User: The target is a nitroreductase family deazaflavin-dependent oxidoreductase from Chloroflexota: MASTPSKTMRKVLQAGNGLHVALYRQSSGKFANRIANLPVLLITTFGRKSGKPYTNPVVYIKEGQDFVVSATNGGSDTVPGWYLNLKSRPEAQIEVGQTVYRVQVTITEGEERSRLYEKFKTASSNFVKYEKDTSRVLPVIRLTPINQKEV

The starting binder is a nanobody: QVQLVESGGGVVQPGRSLRLSCAASGFTSSIFLMGWYRQAPGKQRELVASIFGALGSTNYADSVKGRFTISRDNSKNTMYLQMNSLKPEDTAVYYCATYTYNLVTREIWEHWGQGTQVTVSS

Structure prediction before any mutation:
Amino acid sequence: MASTPSKTMRKVLQAGNGLHVALYRQSSGKFANRIANLPVLLITTFGRKSGKPYTNPVVYIKEGQDFVVSATNGGSDTVPGWYLNLKSRPEAQIEVGQTVYRVQVTITEGEERSRLYEKFKTASSNFVKYEKDTSRVLPVIRLTPINQKEV
Amino acid sequence: QVQLVESGGGVVQPGRSLRLSCAASGFTSSIFLMGWYRQAPGKQRELVASIFGALGSTNYADSVKGRFTISRDNSKNTMYLQMNSLKPEDTAVYYCATYTYNLVTREIWEHWGQGTQVTVSS
């Protein structure tokens, strides 16, 4: 069995995330669709070495046609695995309610990152807290739907 | 019911080419991710290349970039791996894998082929 201490501690959070994913999917996004009073999407990313799909719930905001997410990991200094996956392969599938999108991924930088993070802080004070809780710059990721038929 | 059948493996000299095929049948859901994996003796199975979505953005392991090309023929439900400039370190069993997403159940399913041997030696 492959086990790690950090994975065991995150397993309580990941087990909640696993249940969160199951409830979201079984209800087509009618239940378990909010964290910190913000809407949630499911993002499926691809393991950096394995290439396998992994699904995580993530809080988002809308900007135009784009969905914007942040890799806050609750203010932890540890980056979430799904973010590392997106750095390696900047494509993903997302589920937003009943709709499934294939998305192009843009990791924002500089003023654009800061501007978008301010929108998260305006929407929930938790994002002010996350910024204070960590020394790392919290990534903000733009997810742009691709006009392609899901097969 | 679901079947993945690899073909095209063999023994070749360094610098030569091979083309692997993976024929997929029996799928009722969309294959949203397809890939080739390889396992050399005594090594862990590793990703070689994958293709995402029906119109197919691709990803490659660093060790094969520029030499291998993955492609997909949706009309035949078949994936290919063109392997050029083969090296002895490419020797492995190559496996086809697919991932489907069921729009109704929202489940992701993983399927594997039986593998095909590629041997690169003088």

Where do they meet?

Advisor: The nanobody's three CDR loops and part of its framework cover target Phe46, Pro53 and Val100, among charged neighbours such as Lys52, Glu91 and Glu95. Numbering is sequential along each chain, without an antibody scheme. All structures and outcomes here are computed, and none has been measured. Each step edits the reference, the best binder so far.

User: Binder Phe52 rests on target Phe46, Glu91 and Ala92, while Gly53 grazes target Arg102. Is Phe52→Arg + Gly53→Thr predicted to improve on the start?

Advisor: No, it is a predicted setback. The binder docks differently, with Arg52 hydrogen-bonding to target Ser28 and the backbones of Arg25 and Val151, and Thr53 to target Gln26. These bonds apparently do not make up for the lost aromatic packing.

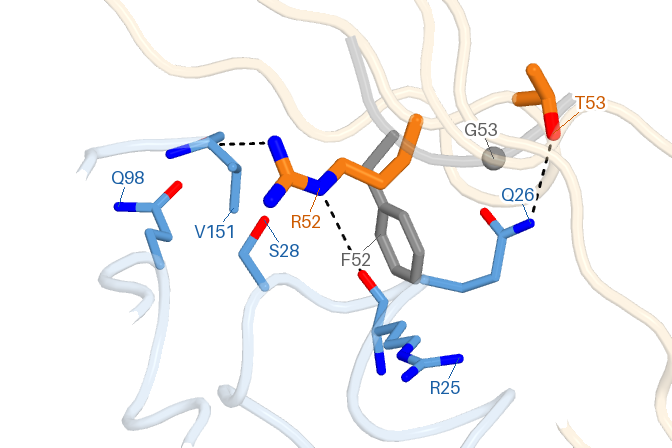
Phe52→Arg + Gly53→Thr, with old side chains gray, new ones orange, and target residues including Arg25, Gln26 and Ser28 blue. Only one of the repeated predictions is pictured each time, with dashes for its possible hydrogen bonds; the text counts only contacts that most of the models share.

User: Binder Gly56 has no stable contact, and Tyr99 lies against target Lys52 and Pro53. After Gly56→Ser + Tyr99→Arg, how well does it bind?

Advisor: Probably far less well. No reliable pose emerges, perhaps because a positive charge replaces a ring beside target Lys52.

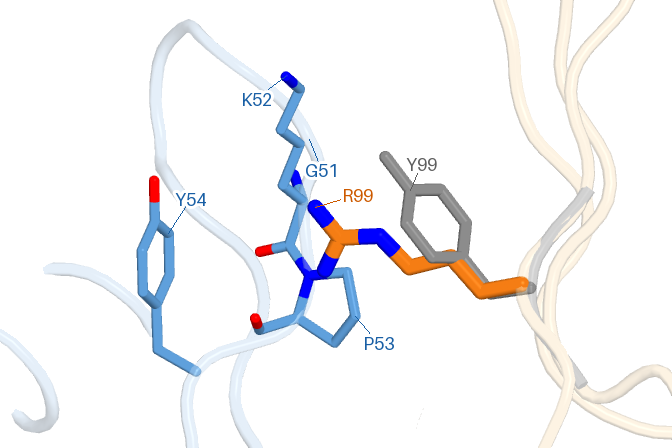
Tyr99→Arg, overlaid on the earlier pose near target Lys52 and Pro53.

User: Binder Ser30 hydrogen-bonds to the target's Val151 backbone. Binder Arg106 touches target Arg25 and Gln98 and forms a salt bridge with Glu95. What happens to binding with Ser30→Phe + Arg106→Asp?

Advisor: It likely falls sharply, and the binder's placement becomes uncertain. Aspartate could repel target Glu95, though the bulky phenylalanine may also contribute.

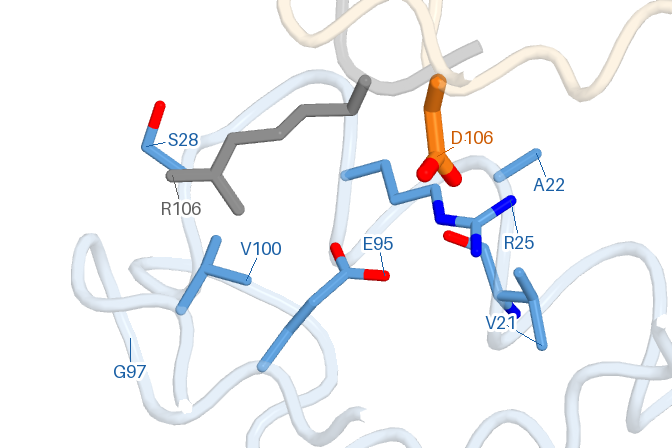
Arg106→Asp, overlaid on the earlier pose near target Arg25, Glu95 and Val100.

User: Should I expect Tyr99→Leu + Arg106→Thr, replacing the ring on target Pro53 and the charge at target Glu95, to change binding?

Advisor: Expect a large change for the worse, with no dependable pose. Neither replacement is charged, so losing the packing and salt bridge may be enough without any repulsion.

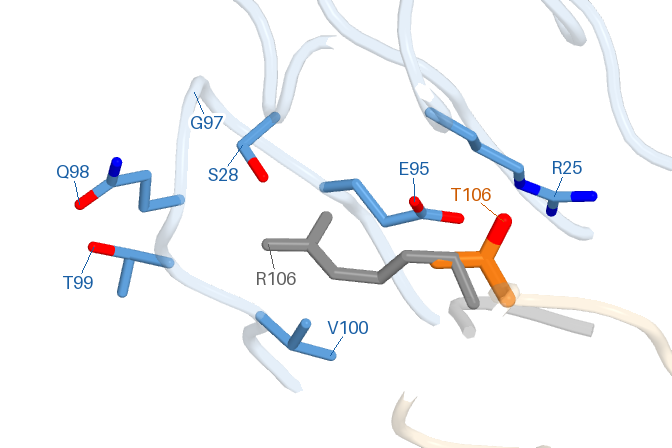
Arg106→Thr, overlaid on the earlier pose near target Arg25, Glu95 and Gln98.

User: Binder Ile108, in CDR3, only brushes target Arg25, Thr44, Pro53 and Thr55. How would binding shift with Ile108→Ser?

Advisor: It would likely weaken greatly, leaving no trustworthy pose. Such light contacts do not explain this. Possibly the branched, nonpolar side chain helps shape the loop.

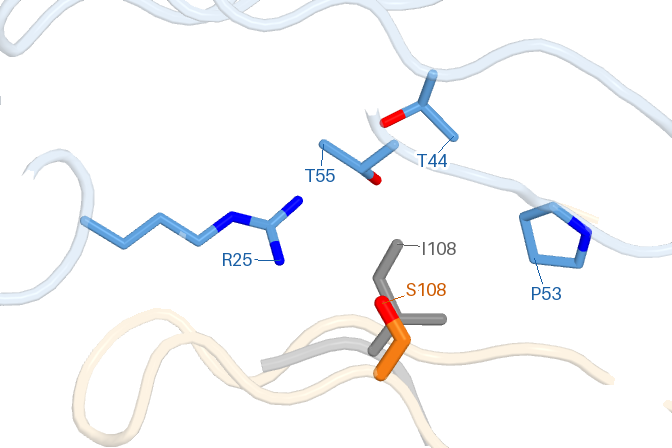
Ile108→Ser, overlaid on the earlier pose near target Thr44, Pro53 and Thr55.

User: Binder Tyr101 lies on target Glu95 and Val100, hydrogen-bonding to the former. Describe how Tyr101→Phe binds compared with the reference, still the starting design.

Advisor: It is predicted to bind more tightly and becomes the reference. Phe101 loses the hydrogen bond but packs against target Gln93, Glu95 and Val100, and the binder's Ala54 backbone gains a bond to target Glu91. The ring seems to be the useful part, while the hydroxyl may cost more to pull out of water than its bond repays.

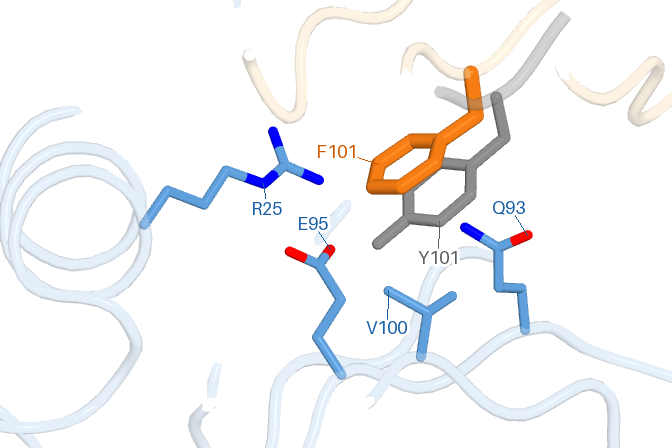
Tyr101→Phe beside target Gln93, Glu95 and Val100.

User: Binder Ser30 now bonds to target Arg102, while Arg106 engages target Arg25, Glu95, Gln98 and Val100. Is Ser30→Thr + Arg106→Pro a predicted improvement?

Advisor: No, it is predicted to be much worse. The pose shifts, Thr30 bonds to the target's Glu150 backbone, and Pro106 keeps only target Arg25. Proline cannot form the salt bridge and may also distort CDR3.

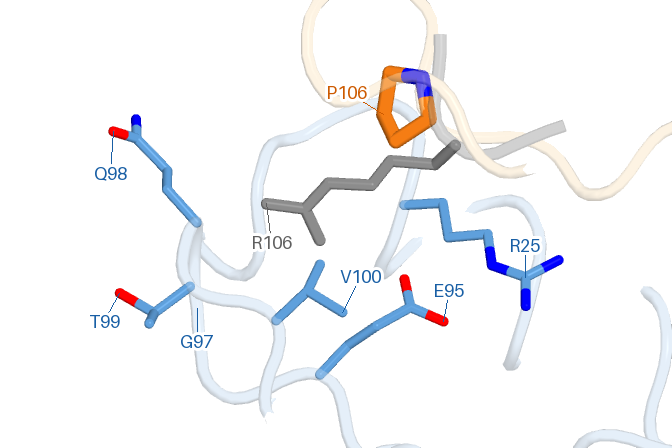
Arg106→Pro beside target Arg25, Glu95 and Gln98.

User: Near Ser30 in CDR1, binder Phe32 sits against target Thr44, Phe46 and Gln93. How well does it bind after Ser30→Gly + Phe32→Leu?

Advisor: Probably better than before, and both edits join the reference. Leu32 keeps target Phe46 and Gln93, while Gly30 only skims target Arg102. Binder Tyr37 moves its hydrogen bond from the backbone of target Ser50 to that of Gly51. Smaller side chains may let CDR1 settle more comfortably, but neither edit can be credited alone.

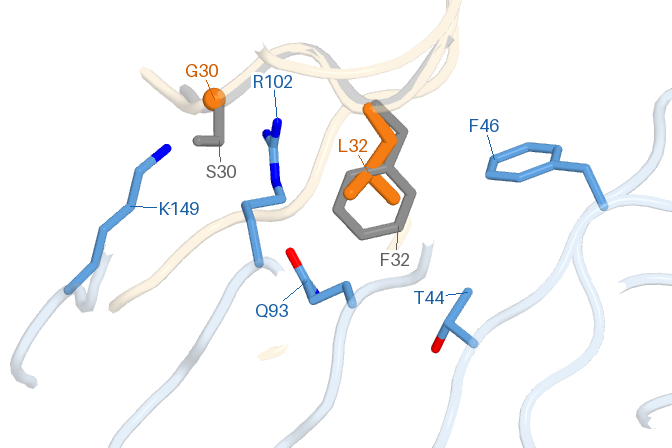
Ser30→Gly + Phe32→Leu beside target Phe46, Gln93 and Arg102.

User: Binder Leu32 has those two contacts, and Glu107 forms a salt bridge with target Lys11. What happens to binding with Leu32→Phe + Glu107→Asp?

Advisor: It likely drops a long way. Phe32 meets target Phe46 and Pro53, Asp107 keeps the bridge, and binder Tyr37 returns to target Ser50. The ring may undo the previous fit, but these modest changes do not explain so large a loss.

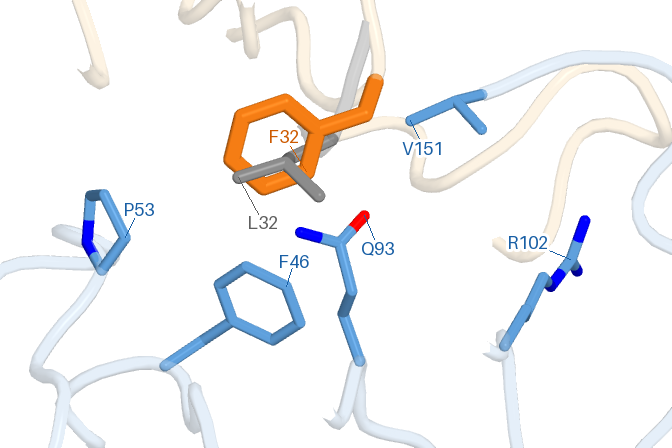
Leu32→Phe beside target Phe46, Pro53 and Gln93.

User: Binder Leu55 touches target Glu91, Gln104 and Ile146, and Trp109 lies along target Met9, Arg10 and Lys11. Should I expect Leu55→Phe + Trp109→Asn to leave binding intact or change it?

Advisor: Expect a change for the worse. The pose shifts, and although Phe55 keeps target Glu91 and Ile146, Asn109 finds no lasting partner. Asparagine is probably too small and polar to replace tryptophan's broad face on that strand.

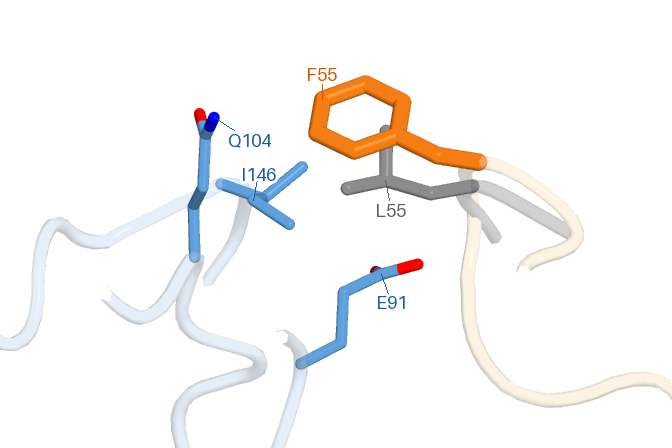
Leu55→Phe beside target Glu91, Gln104 and Ile146.

User: Binder Asn59 bonds to the target's Arg48 backbone, and Phe101 spans target Gln93, Glu95 and Val100. How would binding shift with Asn59→Trp + Phe101→Ile?

Advisor: It would likely weaken a great deal. Trp59 leans on target Arg89, Ile101 reaches only target Gln93, and binder Leu103 leaves target Val100. Isoleucine seems unable to cover what the flat ring does, though the lost hydrogen bond may matter too.

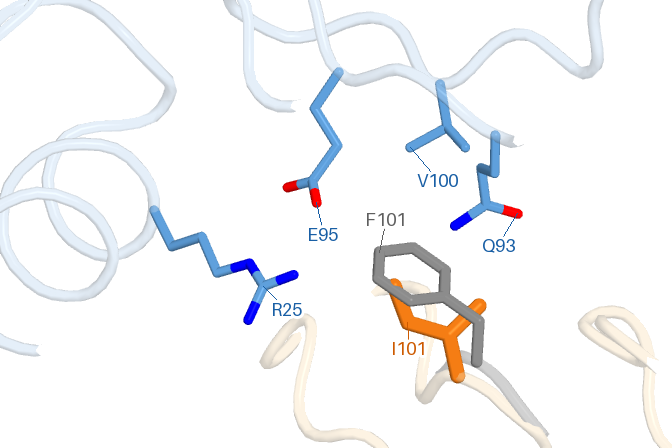
Phe101→Ile beside target Gln93, Glu95 and Val100.

User: Binder Gly53 still grazes target Arg102, and Tyr99 now rests on target Val12, Phe46 and Pro53. Describe how Gly53→Trp + Tyr99→Val compares with the reference.

Advisor: It is predicted to bind far more weakly, with no clear placement. Valine may leave that nonpolar patch underfilled, and tryptophan may crowd CDR2.

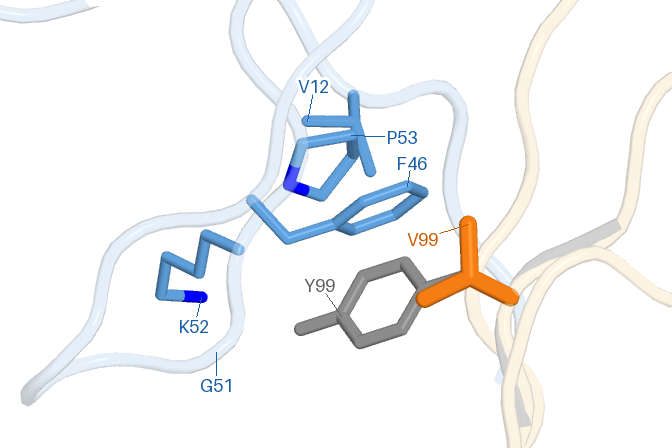
Tyr99→Val with target Val12, Phe46 and Pro53.

User: Is Tyr99→Phe + Phe101→Val, changing the rings on target Pro53 and Val100 respectively, predicted to be an improvement?

Advisor: No, it is a large predicted setback, without a reliable pose. Losing the ring at binder position 101 would fit the isoleucine result, but the hydroxyl at 99 could also matter.

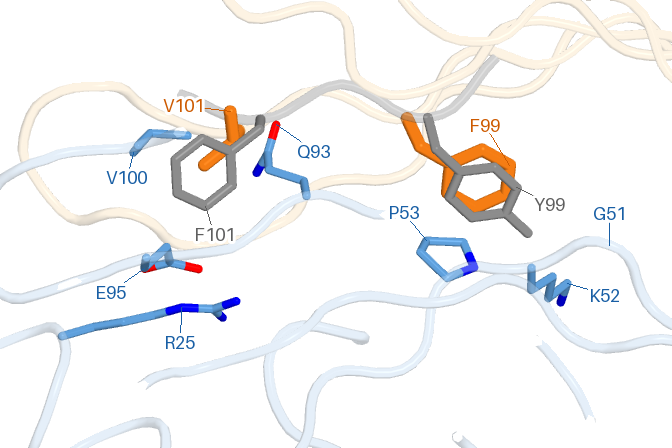
Tyr99→Phe + Phe101→Val with target Pro53, Gln93, Glu95 and Val100.

User: Binder Glu110 touches target Val12 and holds target Arg10 through a salt bridge and a bond between backbones. After Glu110→Ile, how well does it bind?

Advisor: Probably far less well, and no convincing pose remains. This single edit suggests that the acidic side chain helps align CDR3 with the target strand.

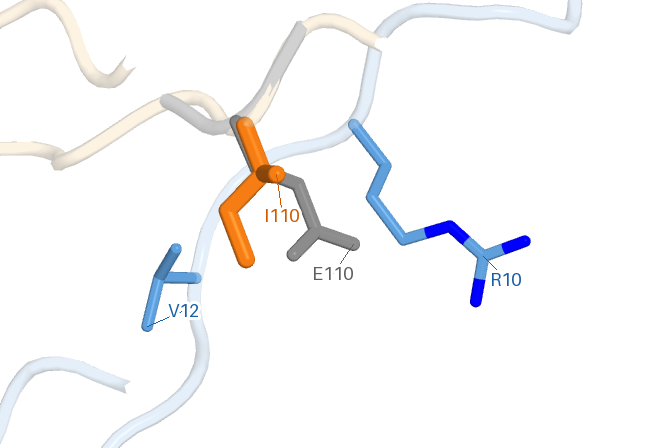
Glu110→Ile, overlaid on the earlier pose near target Arg10 and Val12.

User: Binder Leu32 contacts target Phe46 and Gln93, and Trp109 covers target Met9 through Lys11. What happens to binding with Leu32→Pro + Trp109→Pro?

Advisor: It likely falls steeply, with the docking unresolved. Proline offers less packing surface, restricts the backbone and lacks an amide hydrogen, so either loop could lose its fit.

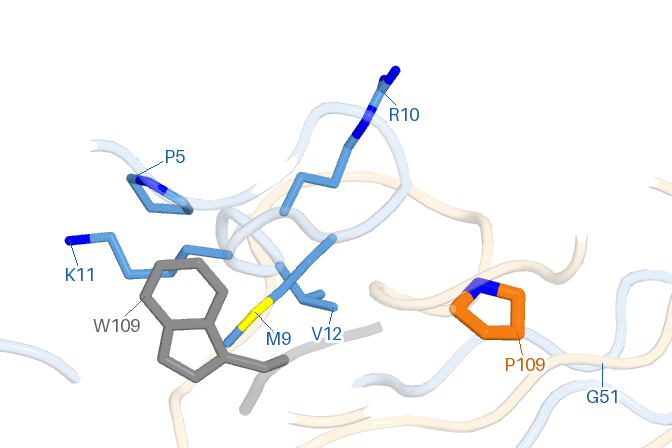
Trp109→Pro, overlaid on the earlier pose near target Met9, Arg10 and Lys11.

User: Binder Thr28 has no persistent contact, and Leu103 rests on target Val100. Should I expect Thr28→Ile + Leu103→Asp to leave binding intact or change it?

Advisor: Expect a change for the better, so both edits are kept. Ile28 still has no steady partner, and Asp103 hardly reaches target Val100. The backbones of binder Gly30 and Ala54 gain bonds to target Arg102 and Glu91 respectively, while binder Ser50 and Phe52 lose some contacts. The edited residues' own contacts do not explain the gain, which may come from the loops resettling.

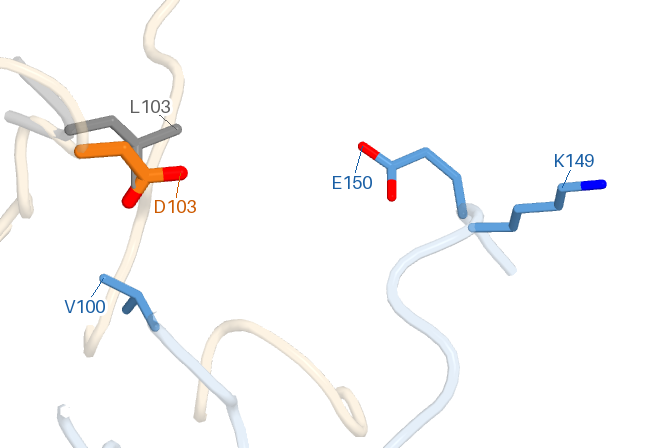
Leu103→Asp with target Val100, Lys149 and Glu150.

User: Which design ranks best overall?

Advisor: The one carrying Thr28→Ile + Ser30→Gly + Phe32→Leu + Tyr101→Phe + Leu103→Asp: QVQLVESGGGVVQPGRSLRLSCAASGFISGILLMGWYRQAPGKQRELVASIFGALGSTNYADSVKGRFTISRDNSKNTMYLQMNSLKPEDTAVYYCATYTFNDVTREIWEHWGQGTQVTVSS

Its interface is confidently modelled, and it is predicted to bind far better than the start.

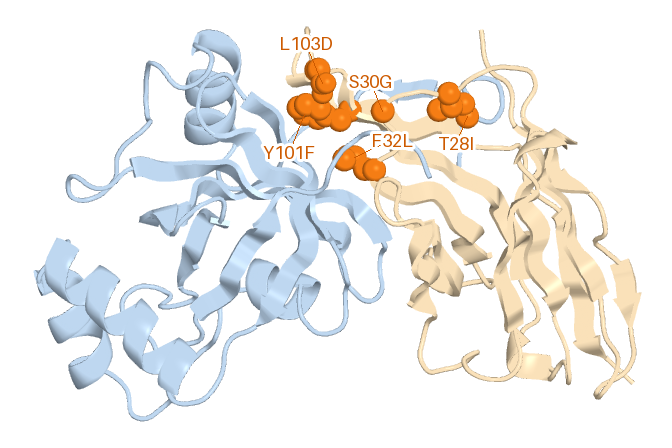
The final complex, with the target pale blue, the binder pale orange and side chains that differ from the start as orange spheres.

User: What does this target want from a binder?

Advisor: The predictions favor a CDR3 that pairs its backbone with the target strand around Arg10 and Val12. There, nonpolar binder Ile108 and broad Trp109 provide packing, while acidic Glu107 and Glu110 face target Lys11 and Arg10. They also favor aromatic binder Tyr99 on target Val12, Phe46 and Pro53, hydroxyl-free Phe101 on target Gln93, Glu95 and Val100, and the long, positive Arg106 at target Glu95.

Outside CDR3, the favored binder has a compact Gly30 and Leu32 pair near target Arg102 and Phe46, with Phe52 and the CDR2 backbone against target Glu91.

The predictions argue against serine at binder position 108, isoleucine at 110, removing the rings at 52, 99, 101 or 109, replacing Arg106, enlarging Gly53, and putting proline at contact positions. Only positions 101, 108 and 110 are tested alone, so the other preferences are less certain.